Minibinder design against a Deferribacter AIG2-like protein

The target was a gamma-glutamylcyclotransferase AIG2-like domain-containing protein from Deferribacter, or possibly one domain of it. Its site centred on a nonpolar patch of P16, V17, I20 and I21. Around this lay T10, Q69, D72, Y73 and a largely basic C-terminal stretch that included R127 and L130.

Target sequence: MYEYFFFYGTLRFGCPVSSIILKTAKYITTITLHGNLYLTEDKYPVFVPGSSGTVVGDIFEVPSNLITQLDDYEDINSQYSPYKRVKMIKNNITFWVYAANENFIKQLNKSKKIPSGDWIKFIKKHRHKLVEK

The starting binder had 71 residues and three helices: MSKQYELKKRIFKELLKMAKELLEKGGEEAKEYLDDIYDEADTVFSRELREEFEALLKEIIKKAKKKRKKK

A model of the two together, with the target as the first chain:
Amino acid sequence: MYEYFFFYGTLRFGCPVSSIILKTAKYITTITLHGNLYLTEDKYPVFVPGSSGTVVGDIFEVPSNLITQLDDYEDINSQYSPYKRVKMIKNNITFWVYAANENFIKQLNKSKKIPSGDWIKFIKKHRHKLVEK
Amino acid sequence: MSKQYELKKRIFKELLKMAKELLEKGGEEAKEYLDDIYDEADTVFSRELREEFEALLKEIIKKAKKKRKKK
């Protein structure tokens, strides 16, 4: 059994952690969703769906036996988690997304919008802390 | 220990293994992916675990540079 997922952060195609956790999953395509991407105080991204804005992410076909591990990685059962796993539809594909939960939205002013909505672009602009020297 | 913490400890070990393999293969392409690993550690790990990871990664890089100079 397989499920589709939209990933917009560290699980995007080409990211090191993605190659570990999603080793048995299949990258399908890159799409955009309406909404905004926010950078938390803890330095990770959170997607807030909306009618405007653009967030870039990758669709993966994920073996169903990985879903528990994905939920653990995103820590969705913790009272401190910013995420809930919801289903969305685009281009006739139904997929899961780890999107902002109500607790995160109530405290949204503590997070800054990532203007491009593209986590990979954002990280590459601030990379090279280690290897430049 | 939480399930997330145990999973992150496994990711920790796998990222260090990946870094060692990239440095053995060499080249400028590996340099860019090592930057990706370094940046991702800042996102994925808590402060204490991130600091330990970065220290170990830096030691791996130093050892690889010494081997290249002996050639």

All structures and binding effects described here were predicted by computation, not measured. Each round made one or more swaps in the template, the best binder so far.

1. The swap was L to G at position 57, in helix 3, where leucine rested against target L130. Predicted binding was much weaker. Glycine hardly reached L130, and several contacts shifted elsewhere. Removing the side chain probably cost nonpolar packing, and glycine may also have loosened the helix.

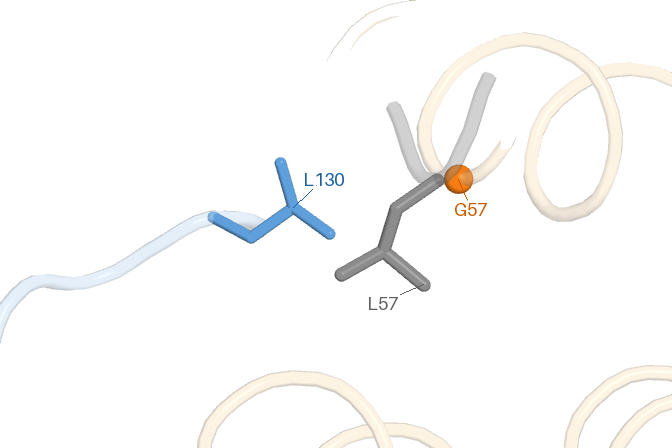
L to G at position 57 beside target L130, with the old side chain gray, the new one orange and target residues blue. These views use one predicted model apiece and draw its polar contacts as dashes; the text follows the consensus of the predictions, so the two can differ.

2. In helix 2, L to F at position 34 replaced a leucine with no consistent target contact. The variant was far inferior by the score. Phenylalanine made no lasting contact either, so the interface did not explain the loss.

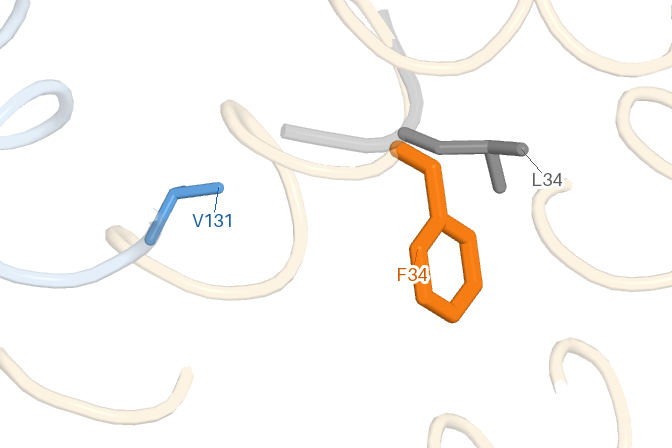
L to F at position 34, with target V131.

3. D to F at position 35 replaced a helix 2 aspartate that only grazed target R127, H128 and L130. The predicted effect was strongly negative. The ring lay against R127 and K129, while binder T43 lost target T10. Removing an acid near basic residues may have mattered in this template, but the cause was unclear.

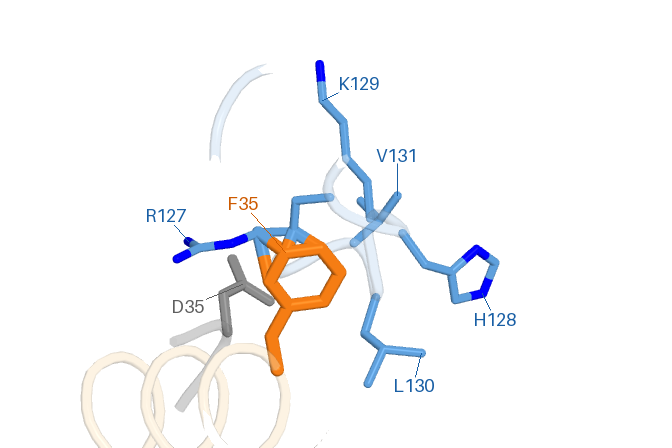
D to F at position 35, with target R127 through V131.

4. This round combined L to I at position 15, L to A at position 34 and E to R at position 40. Binder L15 had touched target P16 and I20, and L34 had no regular partner. E40 had contacted target T10, P16 and V17, hydrogen bonding to the V17 backbone. Predicted binding was greatly reduced, and the binder could not be placed reliably. Arginine's side chain cannot accept that hydrogen bond, a plausible cause that was not isolated.

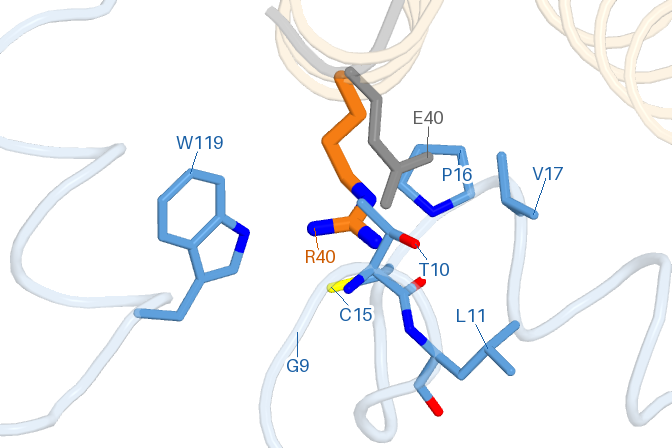
E to R at position 40, overlaid on the earlier design's pose near target T10, P16 and V17.

5. I to V at position 11 shortened a helix 1 side chain that met target V17, I21 and Y73. Predicted binding was improved, and the variant became the template. Valine contacted V17, I20 and I21, while binder L15 gained target V17 and binder L34 gained target V131. The smaller residue may have let the helix settle more snugly on the nonpolar patch.

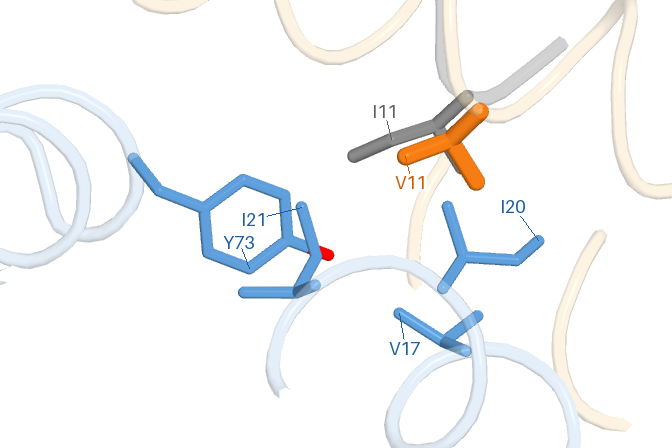
I to V at position 11, with target V17, I20, I21 and Y73.

6. Y to F at position 33 removed the hydroxyl from a helix 2 ring lying against target P16. The variant was expected to be a much weaker binder. The ring kept P16, but binder L15, M18 and L34 lost target V17, P16 and V131, respectively. The hydroxyl perhaps helped hold the binder's helices in position.

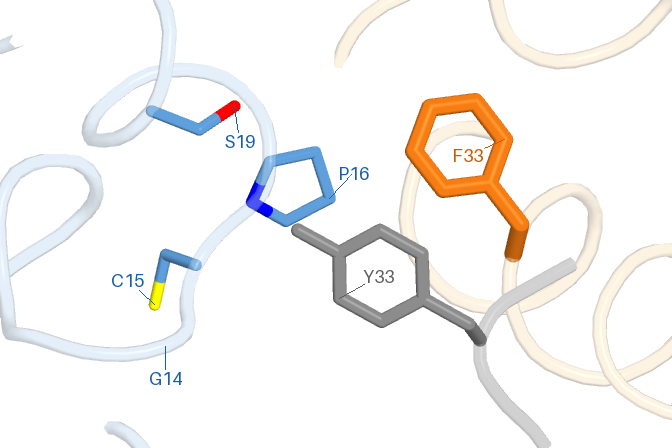
Y to F at position 33, with target G14, C15, P16 and S19.

7. The swaps were L to M at position 7, M to F at position 18 and K to R at position 31. On the target, leucine had touched Q69, D72 and Y73, methionine P16 and I20, and lysine V131. Predicted binding was far weaker. Binder M7 touched target I21 and Q69, F18 kept only I20, and R31 had no stable partner. These losses probably contributed, though no single swap could be blamed.

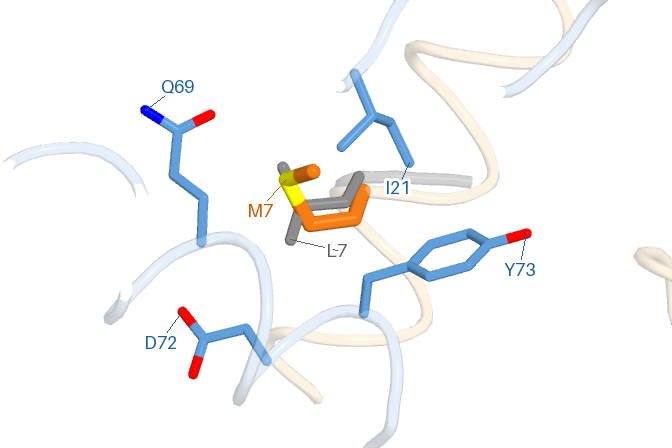
L to M at position 7, with target I21, Q69, D72 and Y73.

8. Q to H at position 4 came with E to F at position 40 and L to M at position 57. Binder Q4 and E40 had hydrogen bonded to the target backbone at Y73 and V17, respectively, and L57 had touched target L130. The predicted effect was strongly negative, and no dependable binding arrangement emerged. Phenylalanine's inability to supply the V17 bond was one possible reason.

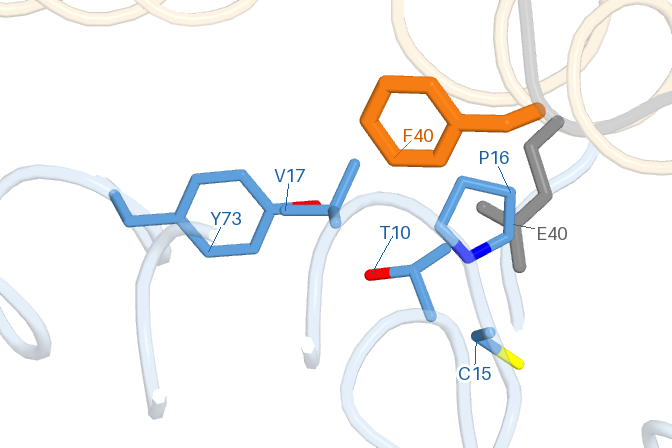
E to F at position 40, with target T10, C15, P16, V17 and Y73.

9. E to Y at position 14 changed a helix 1 residue that leaned on target I20. By the score, the variant was far inferior. Its placement was uncertain, leaving no contacts to explain the result, although the ring may have been too bulky.

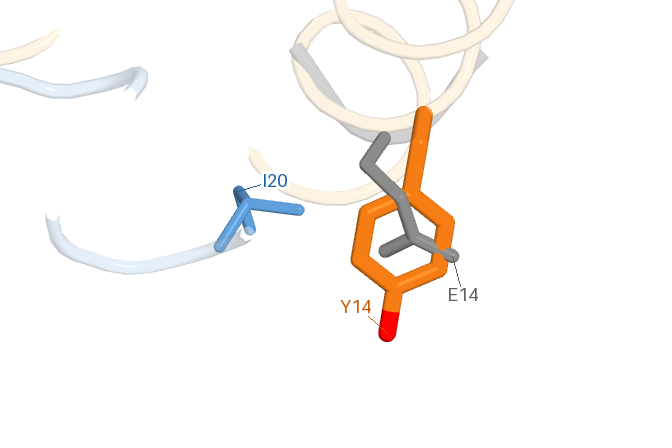
E to Y at position 14, with target I20.

10. I to T at position 37 altered a helix 2 contact with target P16. Predicted binding was sharply reduced. Threonine only brushed P16, and binder L15 and M18 lost target V17 and P16, respectively. A smaller, more polar side chain probably covered the proline ring poorly.

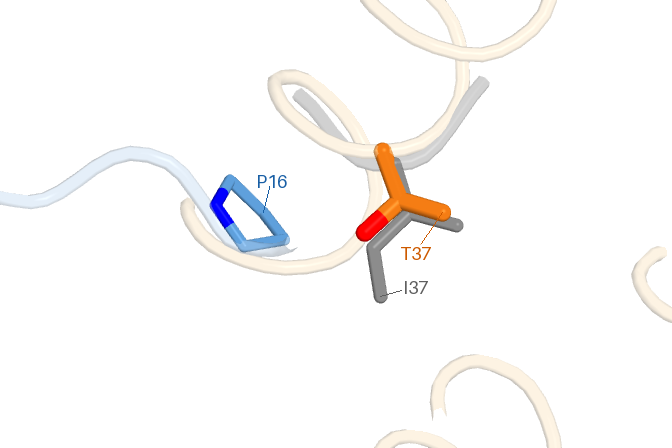
I to T at position 37, with target P16.

11. Helix 2 received L to F at position 34, E to V at position 40 and V to P at position 44. Leucine had touched target V131, glutamate had bonded to the target V17 backbone, and valine had met target T10. A much weaker binder was expected, and its orientation was unresolved. Valine's side chain cannot hydrogen bond and proline can distort a helix, but the swap at 34 had also been costly alone.

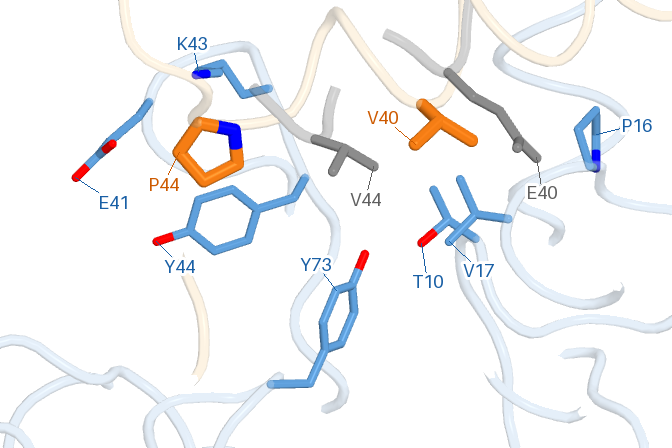
E to V at position 40 and V to P at position 44, overlaid on the earlier design's pose near target T10, P16 and V17.

12. This round made L to I at position 7, T to A at position 43 and K to A at position 69. Binder L7 had touched target Q69, D72 and Y73, T43 had touched target T10 and Y44, and K69 had no regular partner. Predicted binding was essentially unchanged, so the template stayed. Isoleucine kept leucine's partners and A43 met target Y44 and W119, which probably preserved the fit.

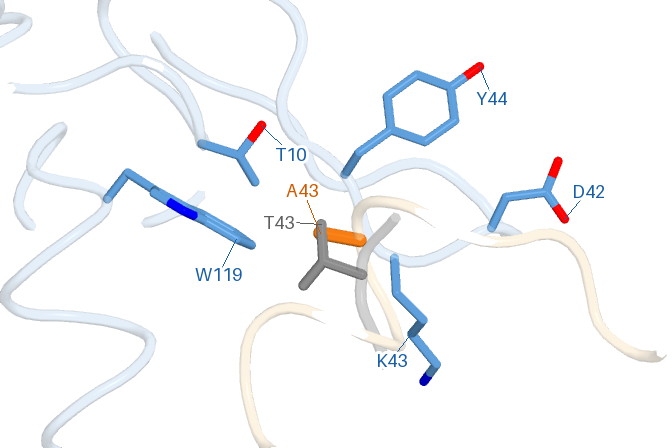
T to A at position 43, with target T10, K43, Y44 and W119.

13. K to M at position 3 replaced a helix 1 lysine lying against target D72. The predicted effect was large and negative. Methionine still touched D72, but binder Q4 lost its bond to the target Y73 backbone, and binder V11 lost target V17. A positive charge near the aspartate may have steadied this end of the helix.

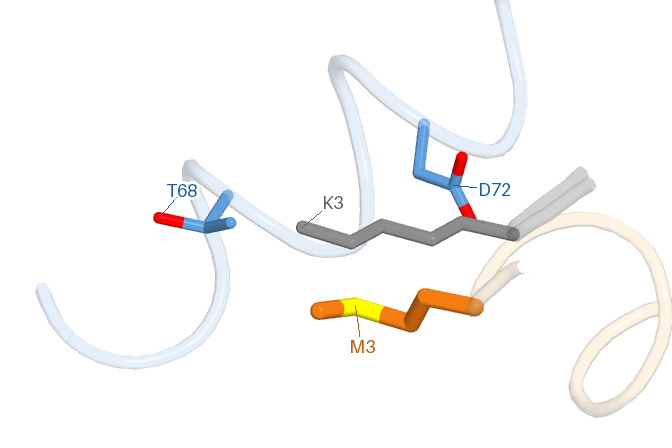
K to M at position 3, with target T68 and D72.

14. The swaps were E to D at position 40, D to R at position 42 and I to L at position 60. Binder E40 had contacted target T10, C15, P16 and V17, D42 had grazed target K43, and I60 had no consistent partner. Predicted binding was stronger, and all three swaps entered the template. D40 kept the V17 backbone bond, R42 made only glancing contacts, and L60 stayed off the interface. Binder T43 gained target W119, and V44 gained target V17. The shorter acid may have drawn helix 2 closer, though its contribution was not isolated.

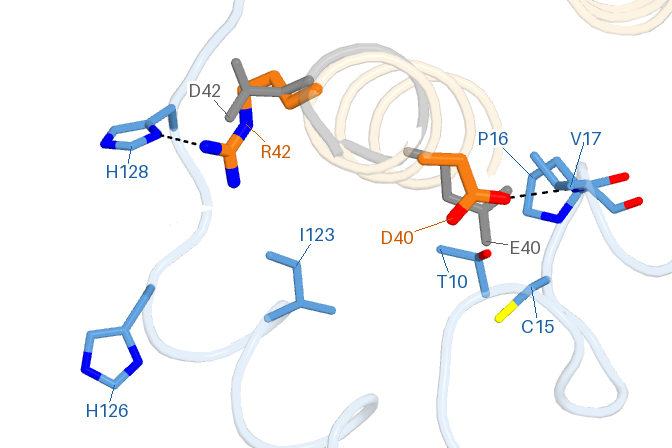
E to D at position 40 and D to R at position 42, with target T10, P16, V17, I123, H126 and H128.

15. D to F at position 35 was joined by T to A at position 43 and K to R at position 70. Binder D35 now had a salt bridge to target R127, T43 touched target T10, Y44 and W119, and K70 lacked a partner. The variant was about level by the score and was not kept. F35 lay against target R127 and K129, while A43 made only faint contacts. Binder E32 gained a salt bridge to R127, perhaps compensating for the missing acid.

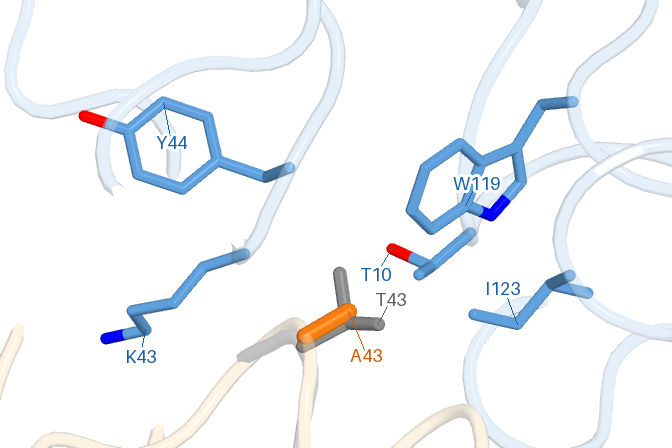
T to A at position 43, with target T10, K43, Y44, W119 and I123.

16. E to K at position 6 and L to N at position 22 accompanied D to F at position 35. Only D35 had consistently engaged the target, through R127. Predicted binding was about the same, and the template stood. F35 touched target R127 and L130. New bonds from binder E32 to R127 and from binder R42 to the target I123 backbone may have offset the lost salt bridge.

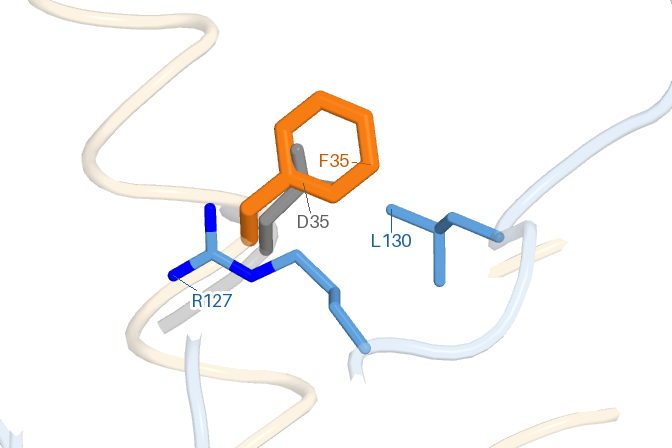
D to F at position 35, with target R127 and L130.

17. V to I at position 44 enlarged a helix 2 residue touching target T10 and V17. The predicted effect was roughly neutral, and valine was retained. Isoleucine had the same partners, while binder V11 lost V17, suggesting that the extra carbon fitted without net benefit.

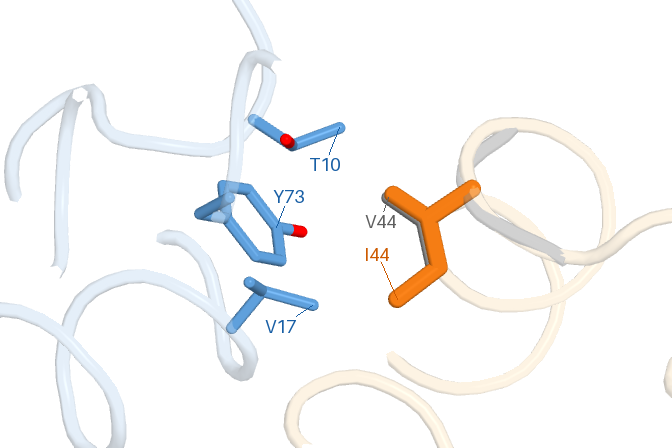
V to I at position 44, with target T10, V17 and Y73.

18. The swaps were D to A at position 36, T to A at position 43 and E to K at position 59. Binder D36 had touched target P16 and formed a salt bridge with R127. T43 had met target T10, Y44 and W119, and E59 had no regular partner. Predicted binding was nearly unchanged, and the swaps were not adopted. A36 kept P16 without the bridge, and A43 only skimmed the target. Neighbouring binder acids may have been enough for R127.

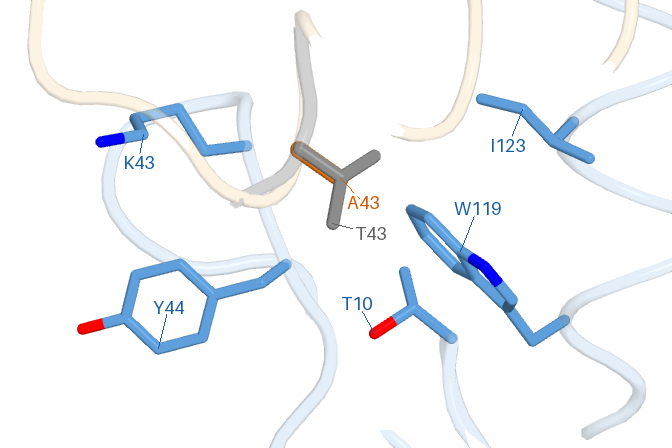
T to A at position 43, with target T10, Y44 and W119.

The best design came from round 14 and was far superior to the start by the score. It carried I to V at position 11, E to D at position 40, D to R at position 42 and I to L at position 60.

Final sequence: MSKQYELKKRVFKELLKMAKELLEKGGEEAKEYLDDIYDDARTVFSRELREEFEALLKELIKKAKKKRKKK

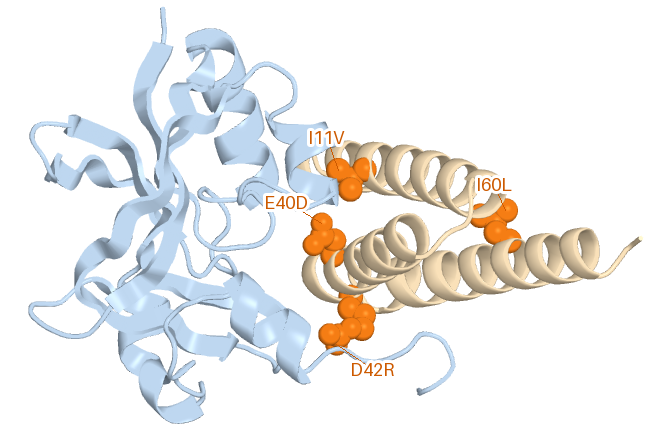
The final complex, with the target pale blue, the binder pale orange and side chains differing from the start as orange spheres.

The predictions favored closely fitted, largely nonpolar cover for target P16, V17, I20 and I21, supplied by binder V11, L15, M18, Y33 and I37. Valine was preferred to isoleucine at 11, and tyrosine to phenylalanine at 33. At binder position 40, they favored an acid able to accept a hydrogen bond from the target V17 backbone, although every swap there came with others. Around the edge, the preferred binder placed K3 by target D72, Q4 on the target Y73 backbone, L57 against target L130, and several helix 2 acids near target R127.

Isoleucine was tolerated at binder position 44, as were isoleucine at 7 and alanine at 36 or 43 within combined swaps. Phenylalanine at 35 was costly alone in the starting binder but tolerated in later combinations. The predictions argued against methionine at 3, added aromatic bulk at 14 or 34, threonine at 37 and glycine at 57.